Student: The target is a type II toxin-antitoxin system VapC family toxin from a Nitrososphaerota archaeon.

Target sequence: MPYLLDASALLNIIISRGQKALDVVRGHFVLDLTSYEAGNTLWRLSVLQNKLTIEAVDSTLGVLTKLMEQTKEMNVRNMDLVSIMNVARNERTTFYDSAYIAAAKDRKLTLVTDDGRLSKAASKYVEVRGSAEL

Starting minibinder sequence: NMTVKELLELVKELYKEVKENPEEMTSDDVADAFILVRAYKQFRKEFMAKEDVSEEDKEKLEEIEELLEEIEEMLKEIKEELLNQ

A model of the two together, with the target as the first chain:
Amino acid sequence: MPYLLDASALLNIIISRGQKALDVVRGHFVLDLTSYEAGNTLWRLSVLQNKLTIEAVDSTLGVLTKLMEQTKEMNVRNMDLVSIMNVARNERTTFYDSAYIAAAKDRKLTLVTDDGRLSKAASKYVEVRGSAEL
Amino acid sequence: NMTVKELLELVKELYKEVKENPEEMTSDDVADAFILVRAYKQFRKEFMAKEDVSEEDKEKLEEIEELLEEIEEMLKEIKEELLNQ
């Protein structure tokens, strides 16, 4: 049964597994915004905070590029934006996080996230797992 | 690039951030910190795989492992506390 992966889960899988991340992630879903979120997280940890090297970031992005070719992408523009906003209002979560909840709910997918806030909100709607459970 | 000494310094800085002000960490801060722990574990593995690791560096790599385990345990506790709020 395929999962929906958020950026936190995807990054942790890539960092932990390297090239072997492809075997874990193949055939699962991501959102169109997931690569932007992953990139922004790597930018924050490296450029702003100097906690990751350029080499580590570039290596992670290389694997991410390959993973995006092997995952199924759901596009937020094809979703009901009002329904996403309703989740955001009910849970007081960001529109981005709410898009993950709405997408997982609509497709009856288990959401895989390592973000505690998203995990707590999403658990009211769908099954939730951490990346280490894969 | 990065040396074993520099990796130890990054790990000690993360340890200090998590240890000293856990109540100030947001869910996003915890998620970021877990990413860093995983990355630093990978860096340590790469150093350990090199053929000619000095005794001084072996001691630092052992300290890195111990600190990363402690950081990870603290992060799990903080994450659990945040989920219970």
């Amino acid at each position: 049964m395929p999962y929906l992966l958020d950026a936190s889960a995807l990054l942790n899988i890539i960092i932990s597994r390297g090239q072997k991340a492809l075997d874990v992630v193949r055939g699962h879903f991501v959102l169109d915004l997931t690569s932007y979120e992953a990139g922004n997280t790597l930018w924050r940890l490296s450029v702003l905070q100097n906690k990751l090297t350029i080499e580590a970031v570039d290596s992670t992005l290389g694997v991410l590029t390959k993973l995006m070719e092997q995952t199924k992408e759901m596009n937020v523009r094809n979703m009901d934006l009002v329904s996403i906003m309703n989740v955001a209002r009910n849970e007081r979560t960001t529109f981005y996080d709410s898009a993950y909840i709405a997408a997982a709910k609509d497709r009856k997918l288990t959401l895989v996230t390592d973000d505690g806030r998203l995990s707590k909100a999403a658990s009211k709607y769908v099954e939730v797992r951490g990346s280490a459970e894969l | 690039n990065m040396t074993v000494k520099e990796l130890l310094e990054l790990v000690k800085e993360l340890y200090k951030e998590v240890k000293e002000n856990p109540e100030e960490m947001t869910s996003d801060d915890v998620a970021d910190a877990f990413i860093l722990v995983r990355a630093y574990k990978q860096f340590r593995k790469e150093f350990m795989a090199k053929e000619d690791v000095s005794e001084e560096d072996k001691e630092k790599l052992e300290e890195i492992e111990e600190l990363l385990e402690e950081i990870e345990e603290m992060l799990k506790e903080i994450k659990e506390e945040l989920l219970n709020q």

Tutor: Every structure and binding effect we discuss is a computed prediction, not a measurement.

Student: What is the expected affinity change for the binder's S27D, A31S variant?

Tutor: An increase. In binder helix 2, S27 hydrogen bonds to target D115 and the backbone of target R117, while D27 simply rests against R117. Position 31 trades a glancing contact with target D115 for one with target S8, and binder K79 gains a hydrogen bond to the target's D114 backbone. Aspartate may suit the nearby arginine, but neither substitution is tested alone. Both enter the parent sequence, our running best.

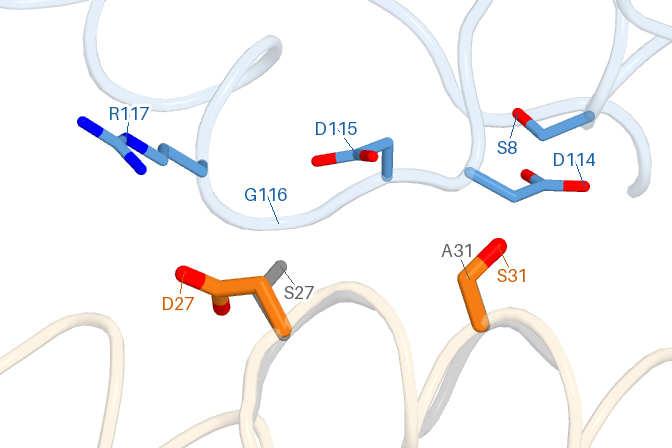
S27D and A31S near target S8 and D114 to R117, with old side chains gray, new ones orange and target residues blue. These views use one predicted model apiece and draw its polar contacts as dashes; the text counts only contacts that most of the models share.

Student: Describe the change in predicted affinity resulting from F34V with I35V.

Tutor: Predicted affinity falls. Position 34, in helix 2, only grazes target N12 either way. I35 lies against target L11 and L45, whereas the shorter valine reaches only L45. Lost hydrophobic packing is a plausible cause, though F34V may contribute. The parent sequence stays.

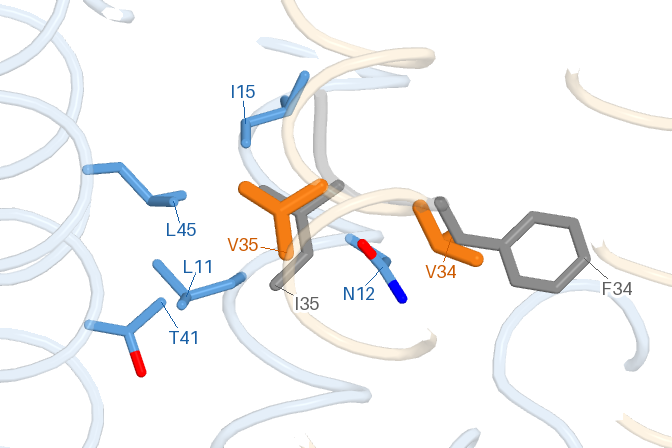
F34V and I35V near target L11, N12 and L45.

Student: Could you estimate whether S31E with R38F strengthens, weakens or preserves binding?

Tutor: Weakens, by this estimate. E31 presses against target S8 but brings negative charge near target D115. Further along helix 2, F38 leans on target N12 as arginine does, and binder F43 loses contact with target L52. Charge repulsion or a ring beside polar N12 could be responsible. Neither substitution is kept.

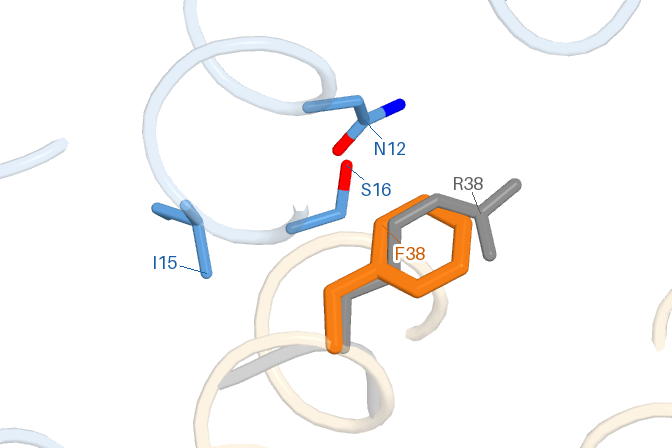
R38F beside target N12, I15 and S16.

Student: What affinity change is expected for N1S with L83W?

Tutor: An increase. At the binder's N-terminus, N1 brushes target E55, while serine makes no lasting contact. In helix 3, L83 sits against target G116 and K120. Tryptophan covers target S119 and K120 instead, retaining the backbone hydrogen bond to K120, and binder D27 now meets G116. The broad ring may fit well along the lysine's carbon chain, although its effect is not isolated. Both substitutions join the parent sequence.

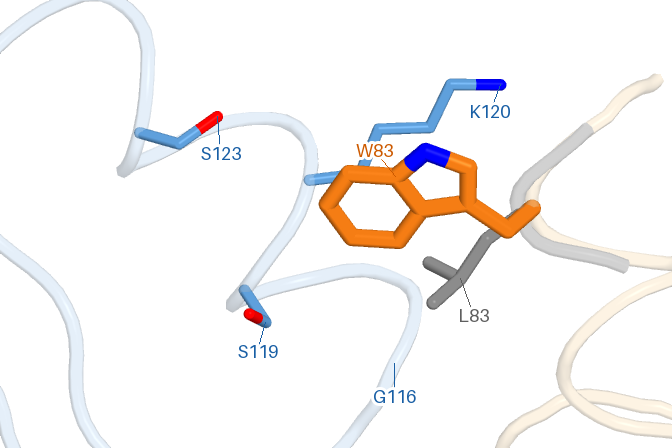
L83W beside target G116, S119, K120 and S123.

Student: How does predicted affinity change with I35E and R38Q?

Tutor: It falls sharply. The variant has no reliable bound structure, so its contacts cannot be read. Putting a charge where I35 meets target L11 and L45 is probably costly, but glutamine's effect beside target N12 cannot be separated from that. The parent sequence stands.

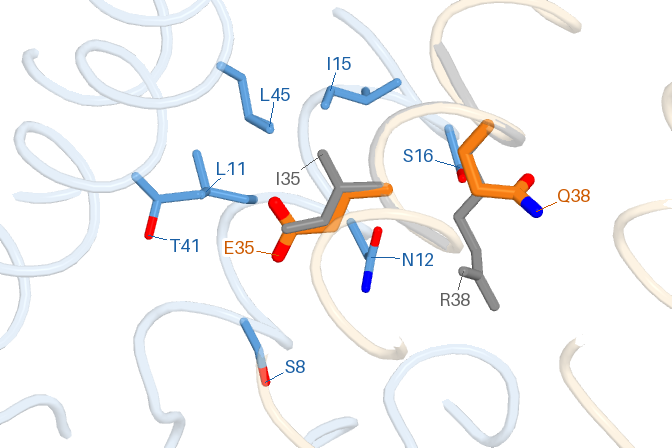
I35E and R38Q laid onto the parent's pose, near target L11, N12 and L45.

Student: What is your best estimate of the effect of R38K with A39P on binding?

Tutor: Much weaker binding, by this estimate, again without a trustworthy bound arrangement. In the parent sequence, R38 contacts target N12 and A39 lightly touches target I15 and L52. Lysine preserves the charge, but proline lacks the backbone hydrogen a helix needs, so I suspect a disrupted helix 2. Both are dropped.

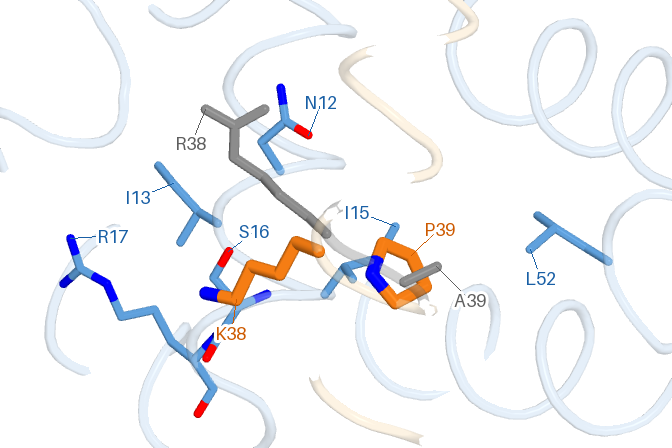
R38K and A39P laid onto the parent's pose, near target N12, I15 and L52.

Student: What is the expected affinity change for the D32E variant?

Tutor: None to speak of. Either acid at this helix 2 position forms a salt bridge with target R44 and nestles against target L45. The site apparently tolerates the extra carbon. The parent sequence keeps D32.

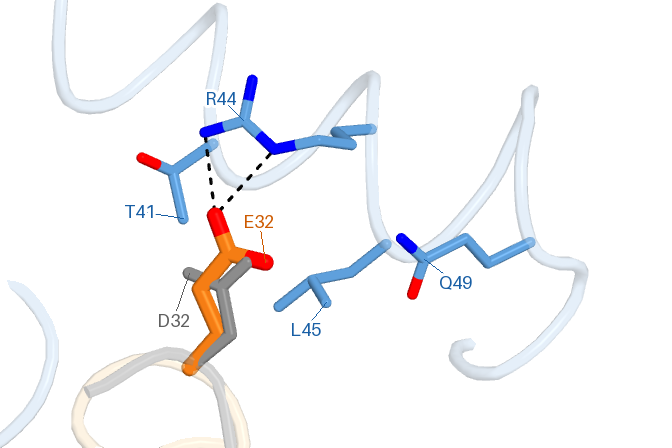
D32E beside target R44 and L45.

Student: Describe what L36M does to predicted affinity.

Tutor: Predicted affinity falls steeply. From helix 2, L36 fits against target L45, K51 and L52. Methionine retains the first two but loses L52. Since both side chains are hydrophobic, leucine's branched shape seems to matter. L36 stays.

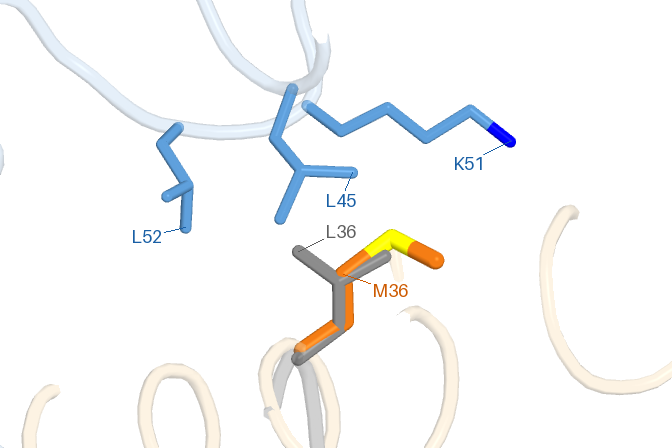
L36M among target L45, K51 and L52.

Student: Would you estimate that R38L with Y40D strengthens, weakens or preserves binding?

Tutor: Weakens it greatly, by this estimate. L38 touches target S16 as well as N12, and binder F43 gains contact with target T53. However, Y40 in helix 2 hydrogen bonds to the target's K51 backbone, and the short aspartate has no steady partner. Binder I35 also loses target L11. Those losses may outweigh the gains, and the pair is discarded.

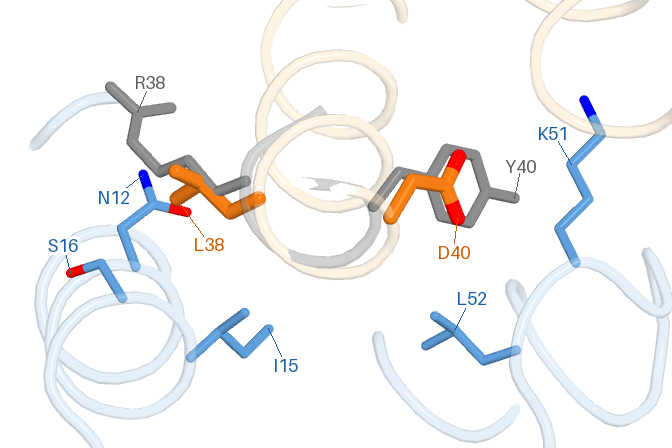
R38L and Y40D near target N12, S16 and K51.

Student: What is the expected affinity change for I35P with A39V?

Tutor: A large decrease, with no dependable model of the complex. Proline replaces the side chain bridging target L11 and L45 and may distort helix 2. Valine adds bulk near target I15 and L52, with an unknown share in the result. The parent sequence is unchanged.

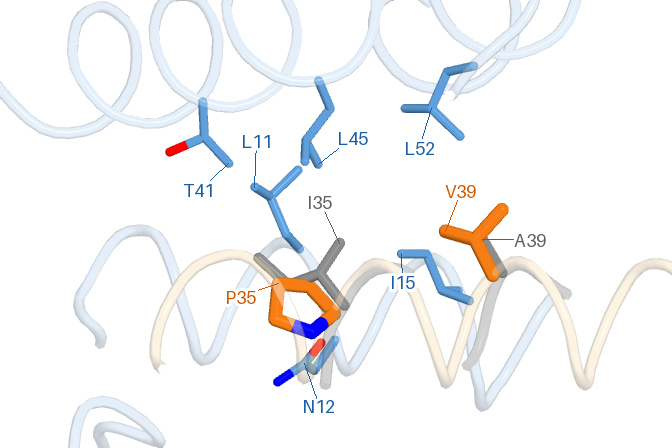
I35P and A39V laid onto the parent's pose, near target L11, I15, L45 and L52.

Student: Describe the change in predicted affinity resulting from L36E.

Tutor: Predicted affinity drops heavily. Glutamate still lies against target L45 and K51, and even forms a salt bridge with K51. Like methionine, though, it loses target L52. The new charge pair evidently cannot replace leucine's fit in this largely hydrophobic spot, so leucine remains.

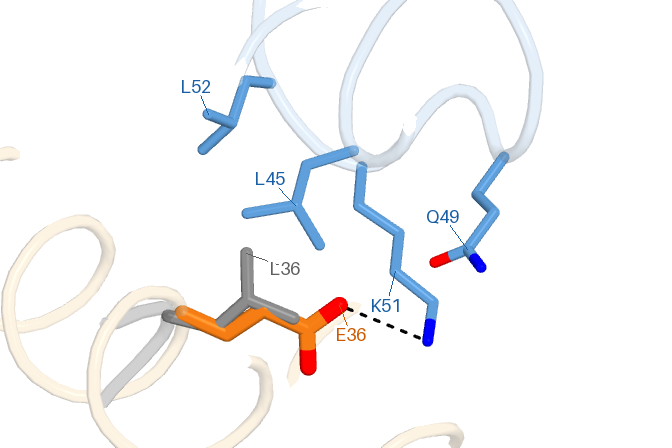
L36E among target L45, K51 and L52.

Student: Could you estimate how E17K with A39G affects binding?

Tutor: It weakens considerably, by this estimate. E17, in helix 1, forms a salt bridge with target K51. Lysine makes no stable contact, and binder E13 takes over the bridge. G39 still skims target I15 but no longer L52, and glycine tends to loosen helices. Binder D27 also loses target G116, and binder K79 its bond to target D114. Either substitution could be responsible, and neither is kept.

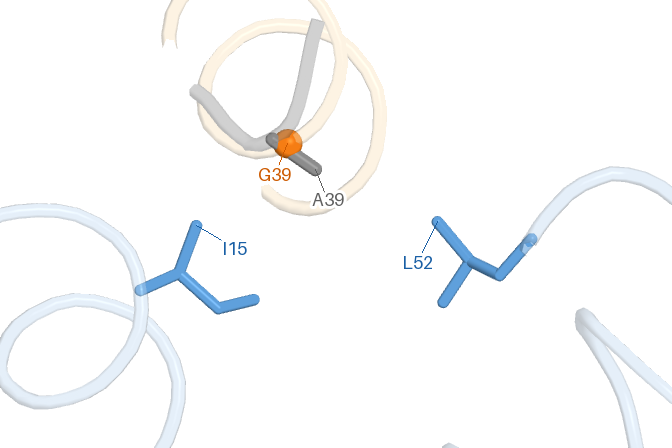
A39G beside target I15 and L52.

Student: What affinity change is expected for the L82F variant?

Tutor: A decrease. Near the end of helix 3, L82 hardly touches target K120. F82 hydrogen bonds to it through the backbone, with no packing gained from the ring. Binder D27 also comes near the like-charged target D115, which may hurt, but the contacts give no clear explanation. L82 stays.

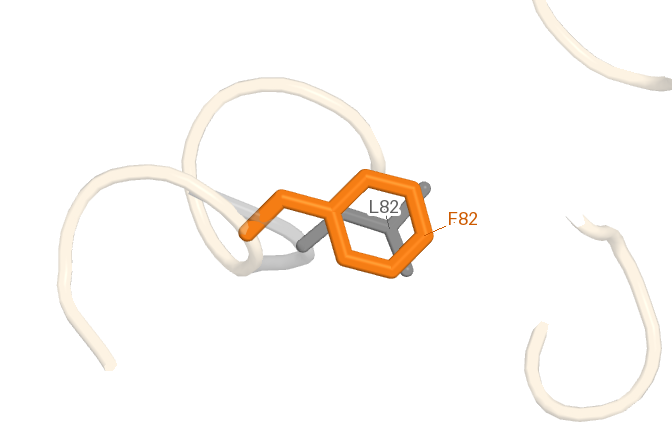
L82F, with no target residue close enough to be drawn.

Student: How does predicted affinity respond to L36E with Y40K?

Tutor: It falls a long way, and the binder has no convincing placement. The pair removes both leucine's packing against target L45, K51 and L52 and tyrosine's bond to the K51 backbone. L36E alone is already predicted to be very damaging, so this says little about Y40K. The parent sequence holds.

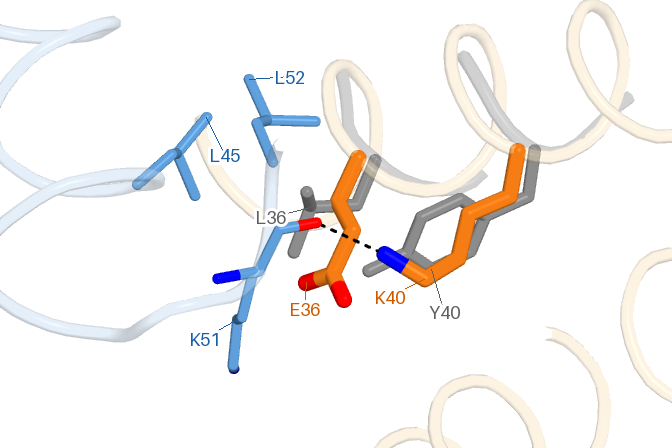
L36E and Y40K near target L45, K51 and L52.

Student: By your best estimate, does R38N strengthen, weaken or preserve binding?

Tutor: Strengthens, by this estimate. Arginine merely rests against target N12, whereas asparagine hydrogen bonds to it. A short amide can both donate and accept hydrogen bonds, which plausibly suits that partner. The earlier replacements here all come with a second substitution, so only this one reveals its own effect. N38 enters the parent sequence.

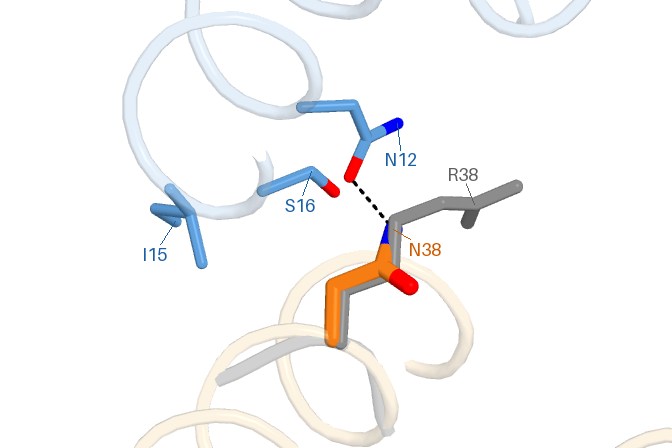
R38N beside target N12, I15 and S16.

Student: What is the expected affinity change for the F43I variant?

Tutor: None to speak of. F43, in helix 2, lies against target A56, while isoleucine has no persistent target contact. That suggests this contact adds little. The parent sequence retains F43.

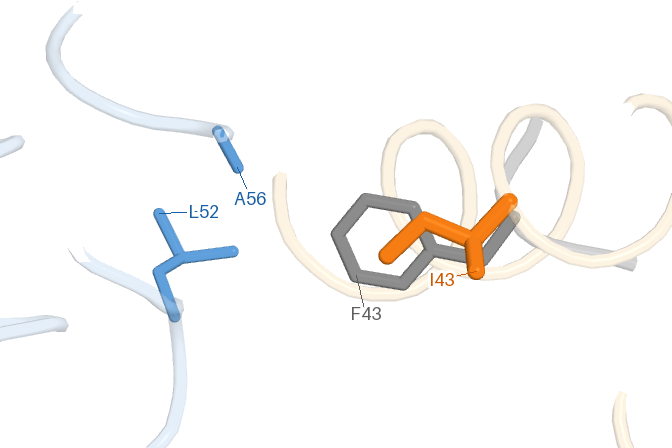
F43I near target L52 and A56.

Student: Which design comes out best overall?

Tutor: The one carrying N1S, S27D, A31S, R38N and L83W. It is predicted to bind far better than the start, and its interface is modelled with confidence.

Final sequence: SMTVKELLELVKELYKEVKENPEEMTDDDVSDAFILVNAYKQFRKEFMAKEDVSEEDKEKLEEIEELLEEIEEMLKEIKEELWNQ

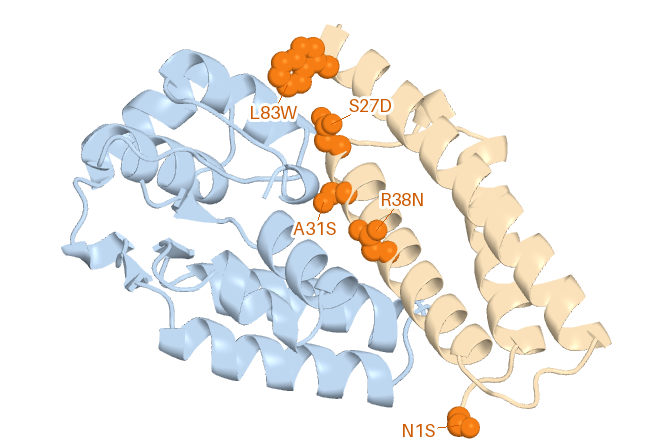
The final complex, with the target pale blue, the binder pale orange and side chains that differ from the start as orange spheres.

Student: What does this target want from a binder?

Tutor: The predictions favor an intact helix 2 with branched hydrophobic side chains at its center: I35 against target L11 and L45, and L36 against target L45, K51 and L52. The evidence is firmest for L36, which is substituted on its own.

Around that core, they favor asparagine at 38 for target N12 and either acid at 32 for target R44. The best design also keeps Y40 and E17 for target K51, and A39 beside target I15 and L52, though none is tested alone. Across the site, binder D27 packs against target G116 and R117 and again bonds to the R117 backbone, while binder D28 forms a salt bridge with R117. From helix 3, K79 reaches the target's D114 backbone and W83 covers target S119 and K120. Position 43 appears more forgiving.

The predictions argue against methionine or glutamate at 36 and phenylalanine at 82. With less certainty, since these come from paired substitutions, they also discourage a smaller or charged residue at 35, proline or glycine in the middle of helix 2, and glutamate at 31 beside target D115.